Side-chain swaps in a minibinder against CspB

The target is the cold shock-like protein CspB from Bacillus cereus.

Target sequence: MNGKVKWFNNEKGFGFIEMEGSEDVFVHFSAIQSDGYKALEEGQEVSFDITEGNRGPQAANVAKL

Starting binder sequence: SNEENKREIDKTIEAIEDMMRLLDNGLVDRAKGFMRLLKLAFRLQRLLEETRLSKKRRKEVAAVVERGFDFVEKLIAEDEAAEQQ

Folding the sequences together gives this model.
Amino acid sequence: MNGKVKWFNNEKGFGFIEMEGSEDVFVHFSAIQSDGYKALEEGQEVSFDITEGNRGPQAANVAKL
Amino acid sequence: SNEENKREIDKTIEAIEDMMRLLDNGLVDRAKGFMRLLKLAFRLQRLLEETRLSKKRRKEVAAVVERGFDFVEKLIAEDEAAEQQ
Repeated sequence: MNGKVKWFNNEKGFGFIEMEGSEDVFVHFSAIQSDGYKALEEGQEVSFDITEGNRGPQAANVAKL
Repeated sequence: SNEENKREIDKTIEAIEDMMRLLDNGLVDRAKGFMRLLKLAFRLQRLLEETRLSKKRRKEVAAVVERGFDFVEKLIAEDEAAEQQ
């Protein structure tokens, strides 16, 4: 599914992704598919999967588009 | 206005401290509380960036932002520890 990074704290390594008509989804830096640069910027378009955990839904397999 | 932002800062700090207390005591749904706390800390960080404050007050507000984000990190670490069991 596709969304846009609403905010990401590069020092702490987490933030959230917004999607049209859906609730925001938590993203942790470990979910980012990248060999080198595991950071996201506000407004970055991404594709991702949603998984359920103890903290509710979160992004997995996050790729920059 | 700057004075409205100062009032919002006070309210947001209280909300962060309240949410951390609720999460610690199991009095709120963990998933909803987690996301709420994260958004409150983000909101407080934005207010800190947009508001004129004394040096002392700015430092105090920044400490609350850091505590909020540290609490989020703590919740993540707890979940990771649970997954290892």

All structures and binding effects described here are inferred by computation, and none has been measured.

1. Would the binder be expected to bind better or worse after F34P? Worse, apparently. In the binder's second helix, Phe34 rests against target Phe26 and Arg55, whereas proline reaches only Arg55. The salt bridge from binder Lys39 to target Asp24 also disappears. Lost ring packing and proline's strain on a helix are plausible causes. The starting design remains the parent, the best design so far, which is replaced only when a variant improves on it.

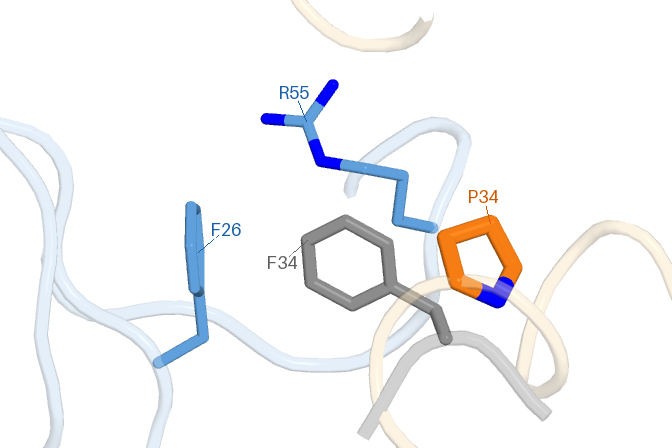
F34P beside target Phe26 and Arg55, with the old side chain gray, the new one orange and target residues blue. Each close-up shows one of several predicted models, with close polar atoms joined by dashes; some don't hold up in repeat predictions, and the text doesn't count them.

2. Would E14A, Q45N, K55E and K59A together count as affinity-maturing? No, predicted affinity stays flat. Binder positions 14, 55 and 59 make no lasting contact with the target, and shortening Gln45 gives up only a glancing touch on target Trp7.

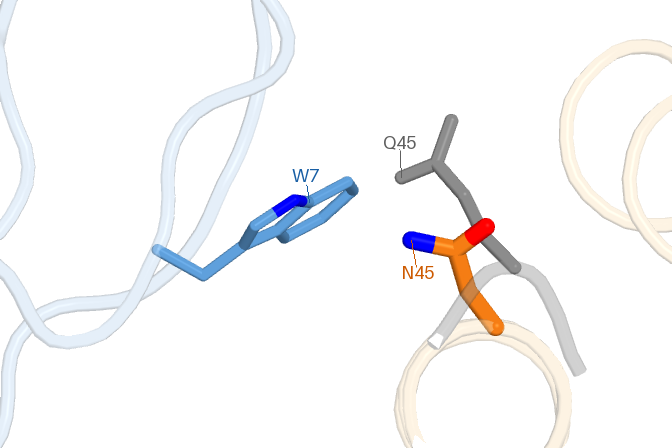
Q45N shown with target Trp7.

3. True or false: F34Q strengthens predicted binding. False; modelled binding gets weaker. Glutamine only grazes target Phe26 and Arg55, and neighboring binder Met35 loses its contact with Phe26. Since glutamine is comfortable in a helix, this suggests that the phenyl ring itself matters.

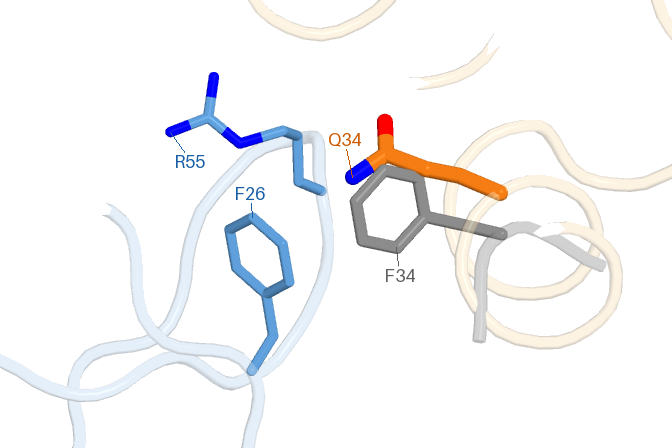
F34Q shown with target Phe26 and Arg55.

4. Suppose D10E, Q45I, E49K and E73D are swapped in. Would that be an upgrade? No, a predicted downgrade. Binder Ile45 gains packing against target Trp7, while positions 10 and 49 stay off the interface. In the third helix, the shorter Asp73 keeps the salt bridge to target Lys12 but no longer reaches target Phe14. Binder Met35 and Ile76 both lose target Phe26. Thinner coverage of these rings may be the cost, though no single swap can be blamed.

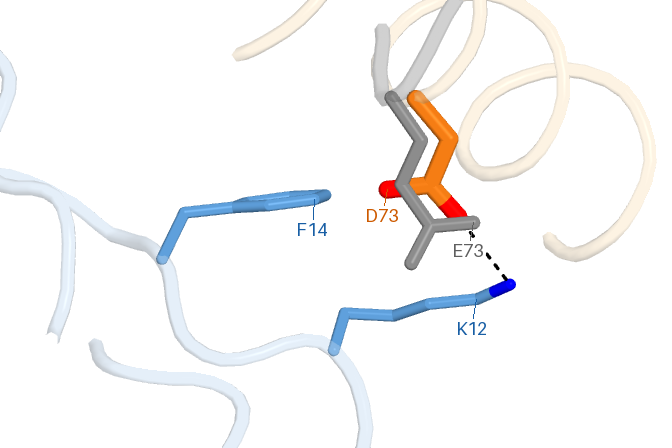
E73D shown with target Lys12 and Phe14.

5. What is the expected binding outcome of F69L? Probably improved binding. From the third helix, leucine meets the same target residues as phenylalanine did: Trp7, Lys12 and Phe14. Binder Phe42 also picks up target Lys6. The contacts change little, but a smaller hydrophobic side chain may settle more easily against the target's rings. This variant becomes the parent.

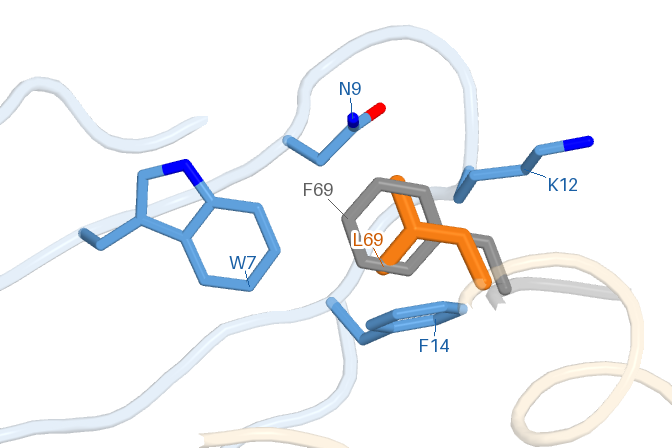
F69L shown with target Trp7, Asn9, Lys12 and Phe14.

6. Would binding be better or worse after F42Y and L69F? Neither, it is predicted to be similar. Binder Tyr42, in the second helix, still lies against target Lys6, Trp7 and Phe16, and position 69 keeps its partners. Binder Gln45 gains a hydrogen bond to target Trp7, and binder Lys39 moves its salt bridge from target Asp24 to Glu23. Since L69F undoes a favorable swap, tyrosine may be compensating.

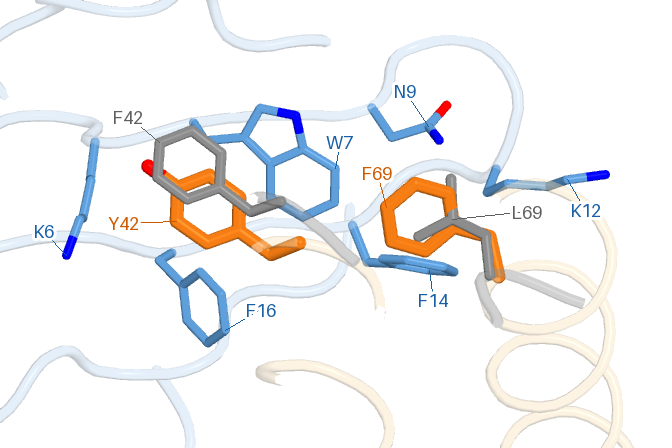
L69F and F42Y shown with target Lys6, Trp7, Lys12, Phe14 and Phe16.

7. Would I76Y be considered affinity-maturing? No, computed affinity holds level. Binder Ile76, in the third helix, contacts target Phe14, Phe26, His28 and Arg55. Tyrosine gives up Phe14 but adds a hydrogen bond to His28 and a backbone hydrogen bond with Arg55. The new bonds may merely offset the lost packing and the cost of taking polar groups out of water.

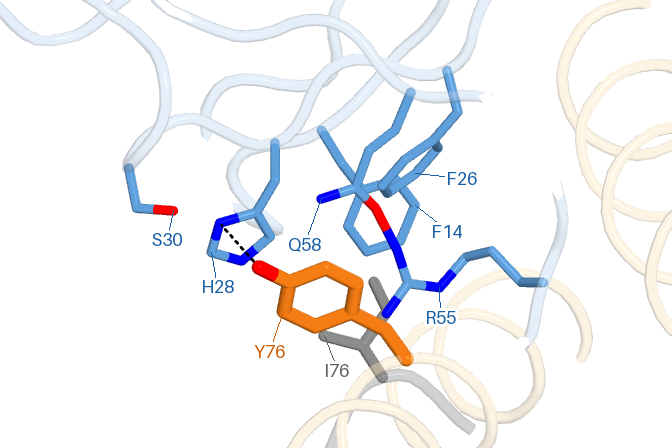
I76Y shown with target Phe14, Phe26, His28 and Arg55.

8. True or false: F42R with Q45D strengthens binding. False; binding is predicted to weaken. Binder Arg42 still lies along target Lys6, Trp7 and Phe16, but it brings a positive charge close to Lys6. Binder Asp45 loses the light touch on Trp7. Repulsion and the missing aromatic ring are likely contributors, although the two swaps are not separated.

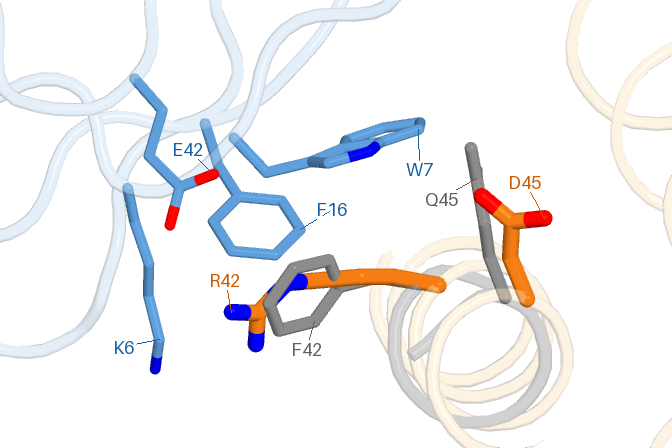
F42R and Q45D shown with the target's Lys6, Trp7, Phe16 and Glu42.

9. Suppose F42W is swapped in. Would that be an upgrade? No, the prediction is more of a wash. Tryptophan covers the same target Lys6, Trp7 and Phe16, while binder Met35 loses target Asp24 and binder Lys39 loses target Phe16. The site seems to have room for a larger ring without rewarding it alone.

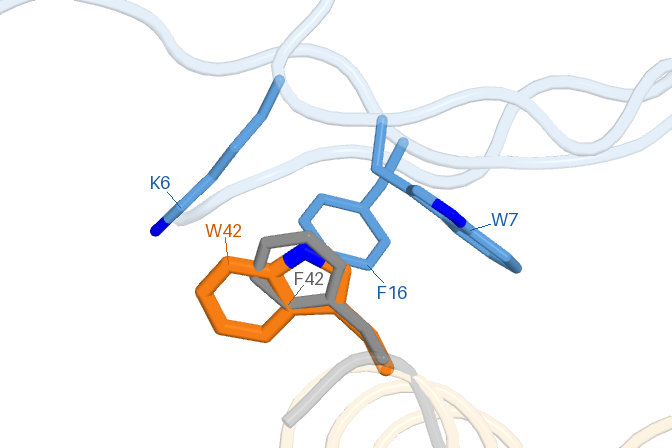
F42W shown with target Lys6, Trp7 and Phe16.

10. What is the expected outcome of R21Y, R52K, A62S and L69F? Probably diminished binding. Binder positions 21, 52 and 62 have no stable target contact. Phe69 meets the same residues as leucine, but binder Phe42 loses target Lys6. Reversing the earlier gain at position 69 is the simplest explanation, though the other swaps may contribute.

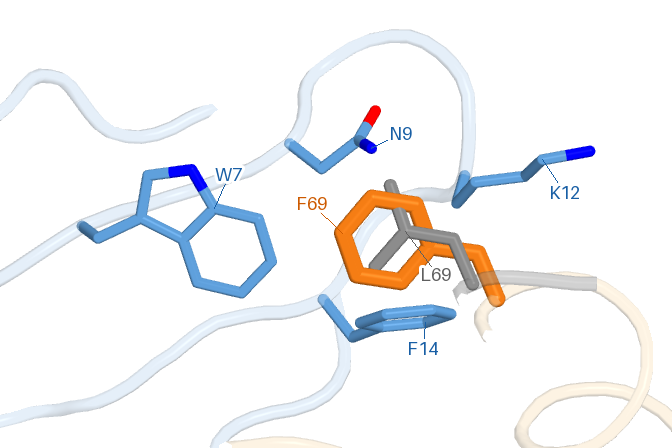
L69F shown with target Trp7, Asn9, Lys12 and Phe14.

11. Would the binder do better or worse with R21Y and Q45E? Neither, predicted binding is about the same. Binder Tyr21 stays off the target, and Glu45 turns a faint contact with target Trp7 into a hydrogen bond. Meanwhile binder Ile76 loses target Phe26 and His28, which may cancel any benefit.

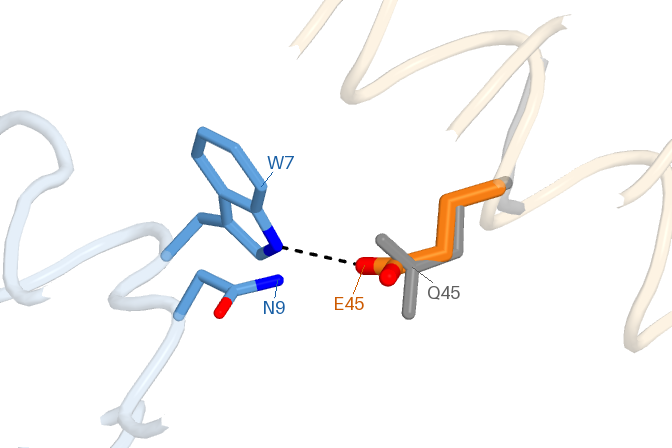
Q45E shown with target Trp7 and Asn9.

12. Would L69F with V72T mature affinity? No, the pair erodes predicted affinity. Binder Thr72 still touches target Phe14, but it replaces one of valine's methyl groups with a hydroxyl, probably a poorer match for a nonpolar ring. Position 69 keeps its partners, while binder Phe42 loses target Lys6 and binder Arg46 loses its salt bridge to target Glu42. The return of Phe69 could explain the decline by itself, so threonine's share is uncertain.

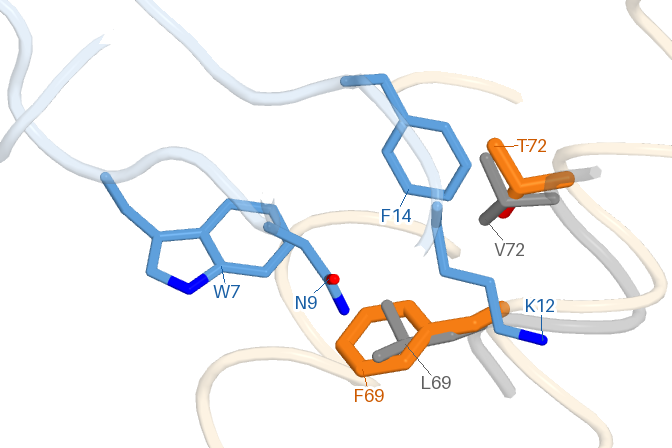
L69F and V72T shown with target Trp7, Asn9, Lys12 and Phe14.

13. True or false: F42K, Q45N, L69F and L75M together strengthen binding. False; predicted binding gets far weaker. The binder cannot be placed reliably on the target, so there are no new contacts to read. In the parent, binder Phe42 sits against target Lys6, Trp7 and Phe16, where lysine would remove a ring and might repel Lys6. That inference leaves the roles of the other swaps open.

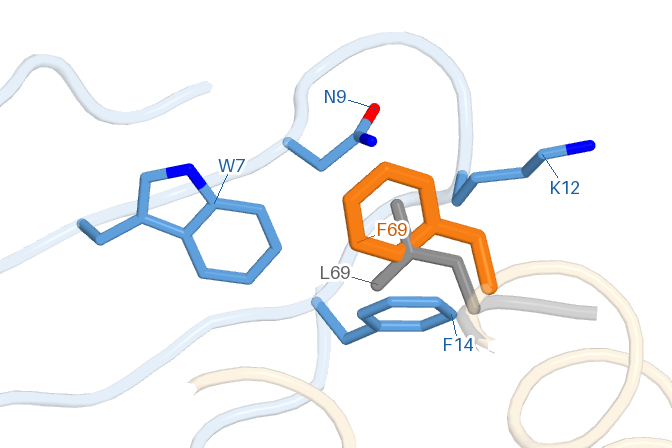
L69F shown with target Trp7, Asn9, Lys12 and Phe14.

14. Suppose F42W and L75M go in together. Is that an upgrade? Yes, a predicted upgrade. Binder Trp42 keeps target Lys6, Trp7 and Phe16, and Met75 in the third helix only brushes target Arg55, as leucine did. Because F42W alone is neutral, methionine appears to make the difference, at least alongside tryptophan. The contacts do not show why. Both swaps join Leu69 in the new parent.

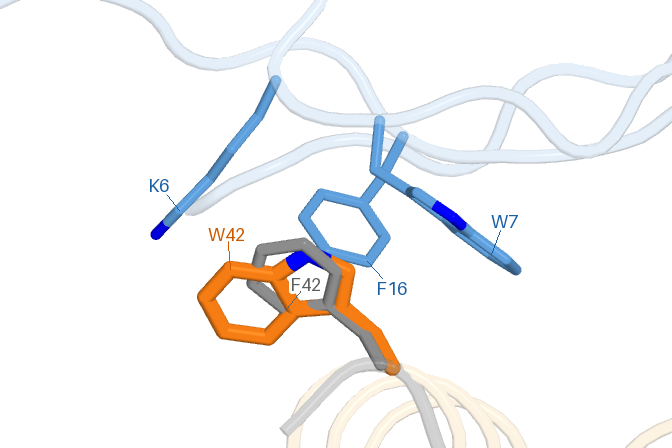
F42W shown with target Lys6, Trp7 and Phe16.

15. What is expected from W42R, Q45N, K55E and K56E? Probably diminished binding. Binder Arg42 keeps target Trp7 and Phe16, but packing against target Lys6 gives way to a close approach of like charges. Binder Asn45 loses faint contacts with target Trp7 and Asn9, and positions 55 and 56 remain outside the interface. Every variant with a positive residue at binder position 42 has fared worse, though each also shortens Gln45.

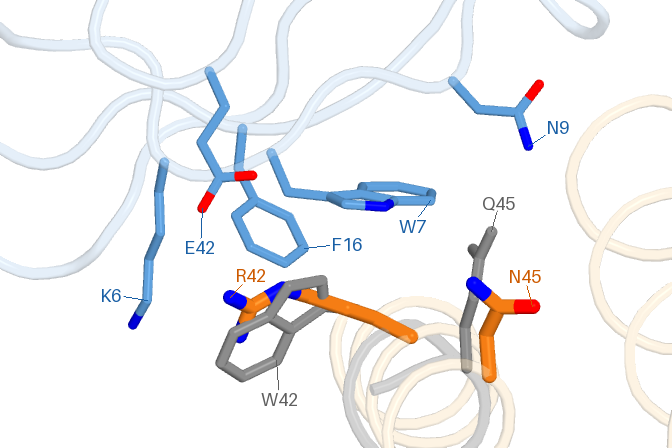
W42R and Q45N shown with the target's Lys6, Trp7, Asn9, Phe16 and Glu42.

16. Would the binder bind better or worse after E66M? Neither, modelled binding is similar. Binder Glu66, in the third helix, forms a salt bridge with target Lys12, which methionine only skims. The bridge seems dispensable, perhaps because binder Asp70 and Glu73 also pair with that lysine. The parent keeps Glu66.

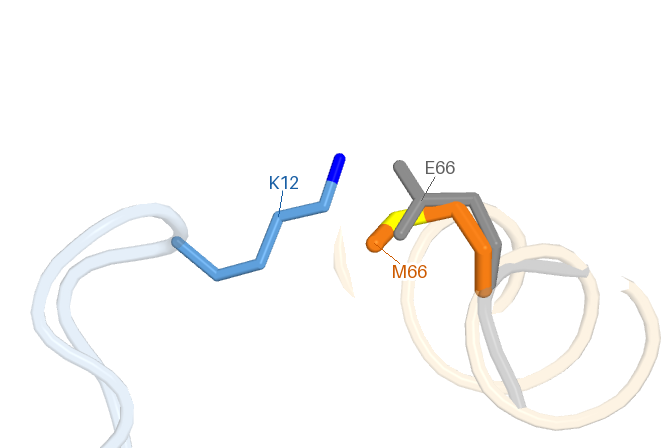
E66M shown with target Lys12.

17. Would F34W be an affinity-maturing swap? No, it sharply erodes predicted affinity. Binder Trp34 retains target Phe26 and Arg55 and even adds a hydrogen bond to the Arg55 backbone. However, binder Met35 loses target Val25, and binder Ile76 loses Arg55. The bulkier ring may disturb the surrounding packing, though the contacts hardly explain so large a drop.

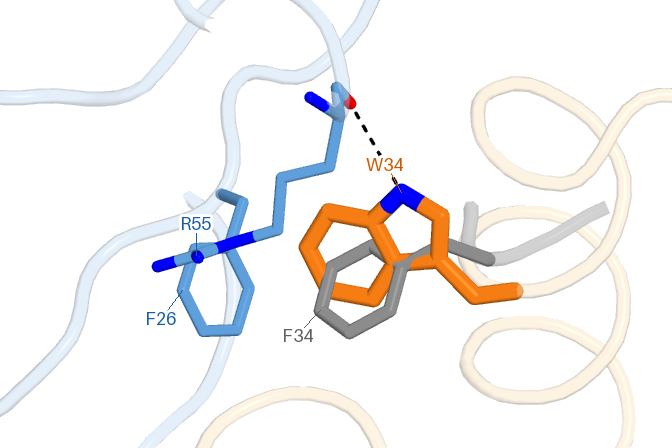
F34W shown with target Phe26 and Arg55.

18. True or false: L48N, E66M, V72I and Q84R together strengthen binding. True, predicted binding improves. Binder Ile72 presents a slightly larger hydrophobic group to target Phe14, Met66 gives up the salt bridge to target Lys12, and positions 48 and 84 make no lasting contact. Binder Gln45 now packs against target Trp7 and binder Leu69 reaches target Asn9, while binder Ile76 loses target His28. With E66M neutral alone, Ile72 is a plausible contributor, but no variant isolates it. All four swaps are kept.

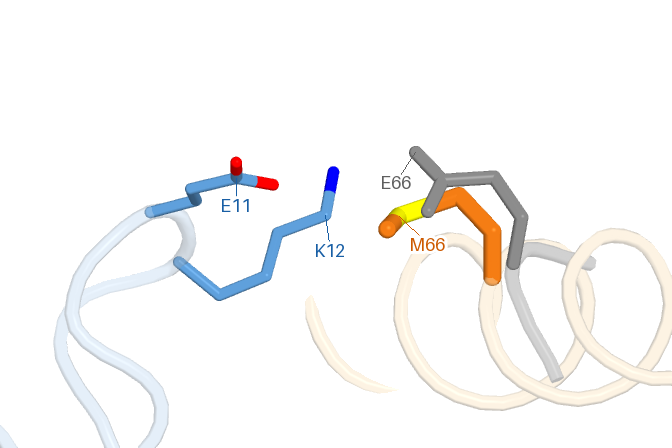
E66M shown with target Glu11 and Lys12.

Variant 18 is the best design overall and is predicted to bind far better than the start. It carries F42W, L48N, E66M, F69L, V72I, L75M and Q84R.

Final binder sequence: SNEENKREIDKTIEAIEDMMRLLDNGLVDRAKGFMRLLKLAWRLQRLNEETRLSKKRRKEVAAVVMRGLDFIEKMIAEDEAAERQ

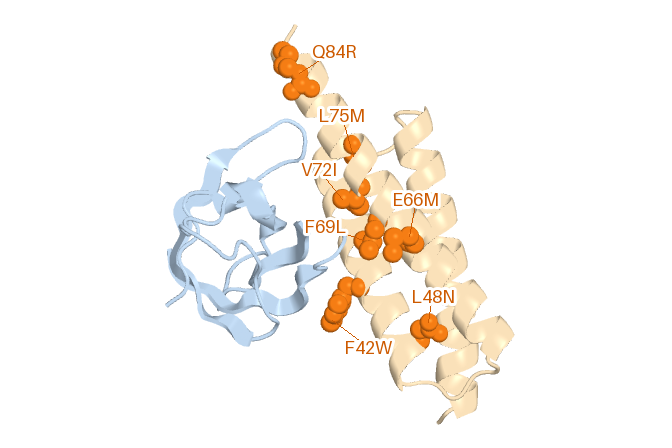
The final complex, with the target pale blue, the binder pale orange and side chains that differ from the start as orange spheres.

The predictions favor a binder that covers the target's aromatic patch of Trp7, Phe14, Phe16 and Phe26 with hydrophobic side chains of suitable size. On the binder, that means phenylalanine at 34, an aromatic ring at 42 and leucine in preference to phenylalanine at 69. Trp42 does best with Met75, and Ile72 is supported only as part of a group. Binder Met35, Leu38 and Ile76 complete the modelled cover, with tyrosine tolerated at 76.

Around that patch, the modelled binder pairs Lys39 with target Asp24, Asp70 and Glu73 with target Lys12, and Asp79 with target Arg55, while a further bridge from position 66 appears unnecessary. The predictions disfavor proline, glutamine and especially tryptophan at binder position 34, as well as variants that put a positive charge at 42, beside target Lys6. They also give little reason to trade packing on the target's rings for extra hydrogen bonds.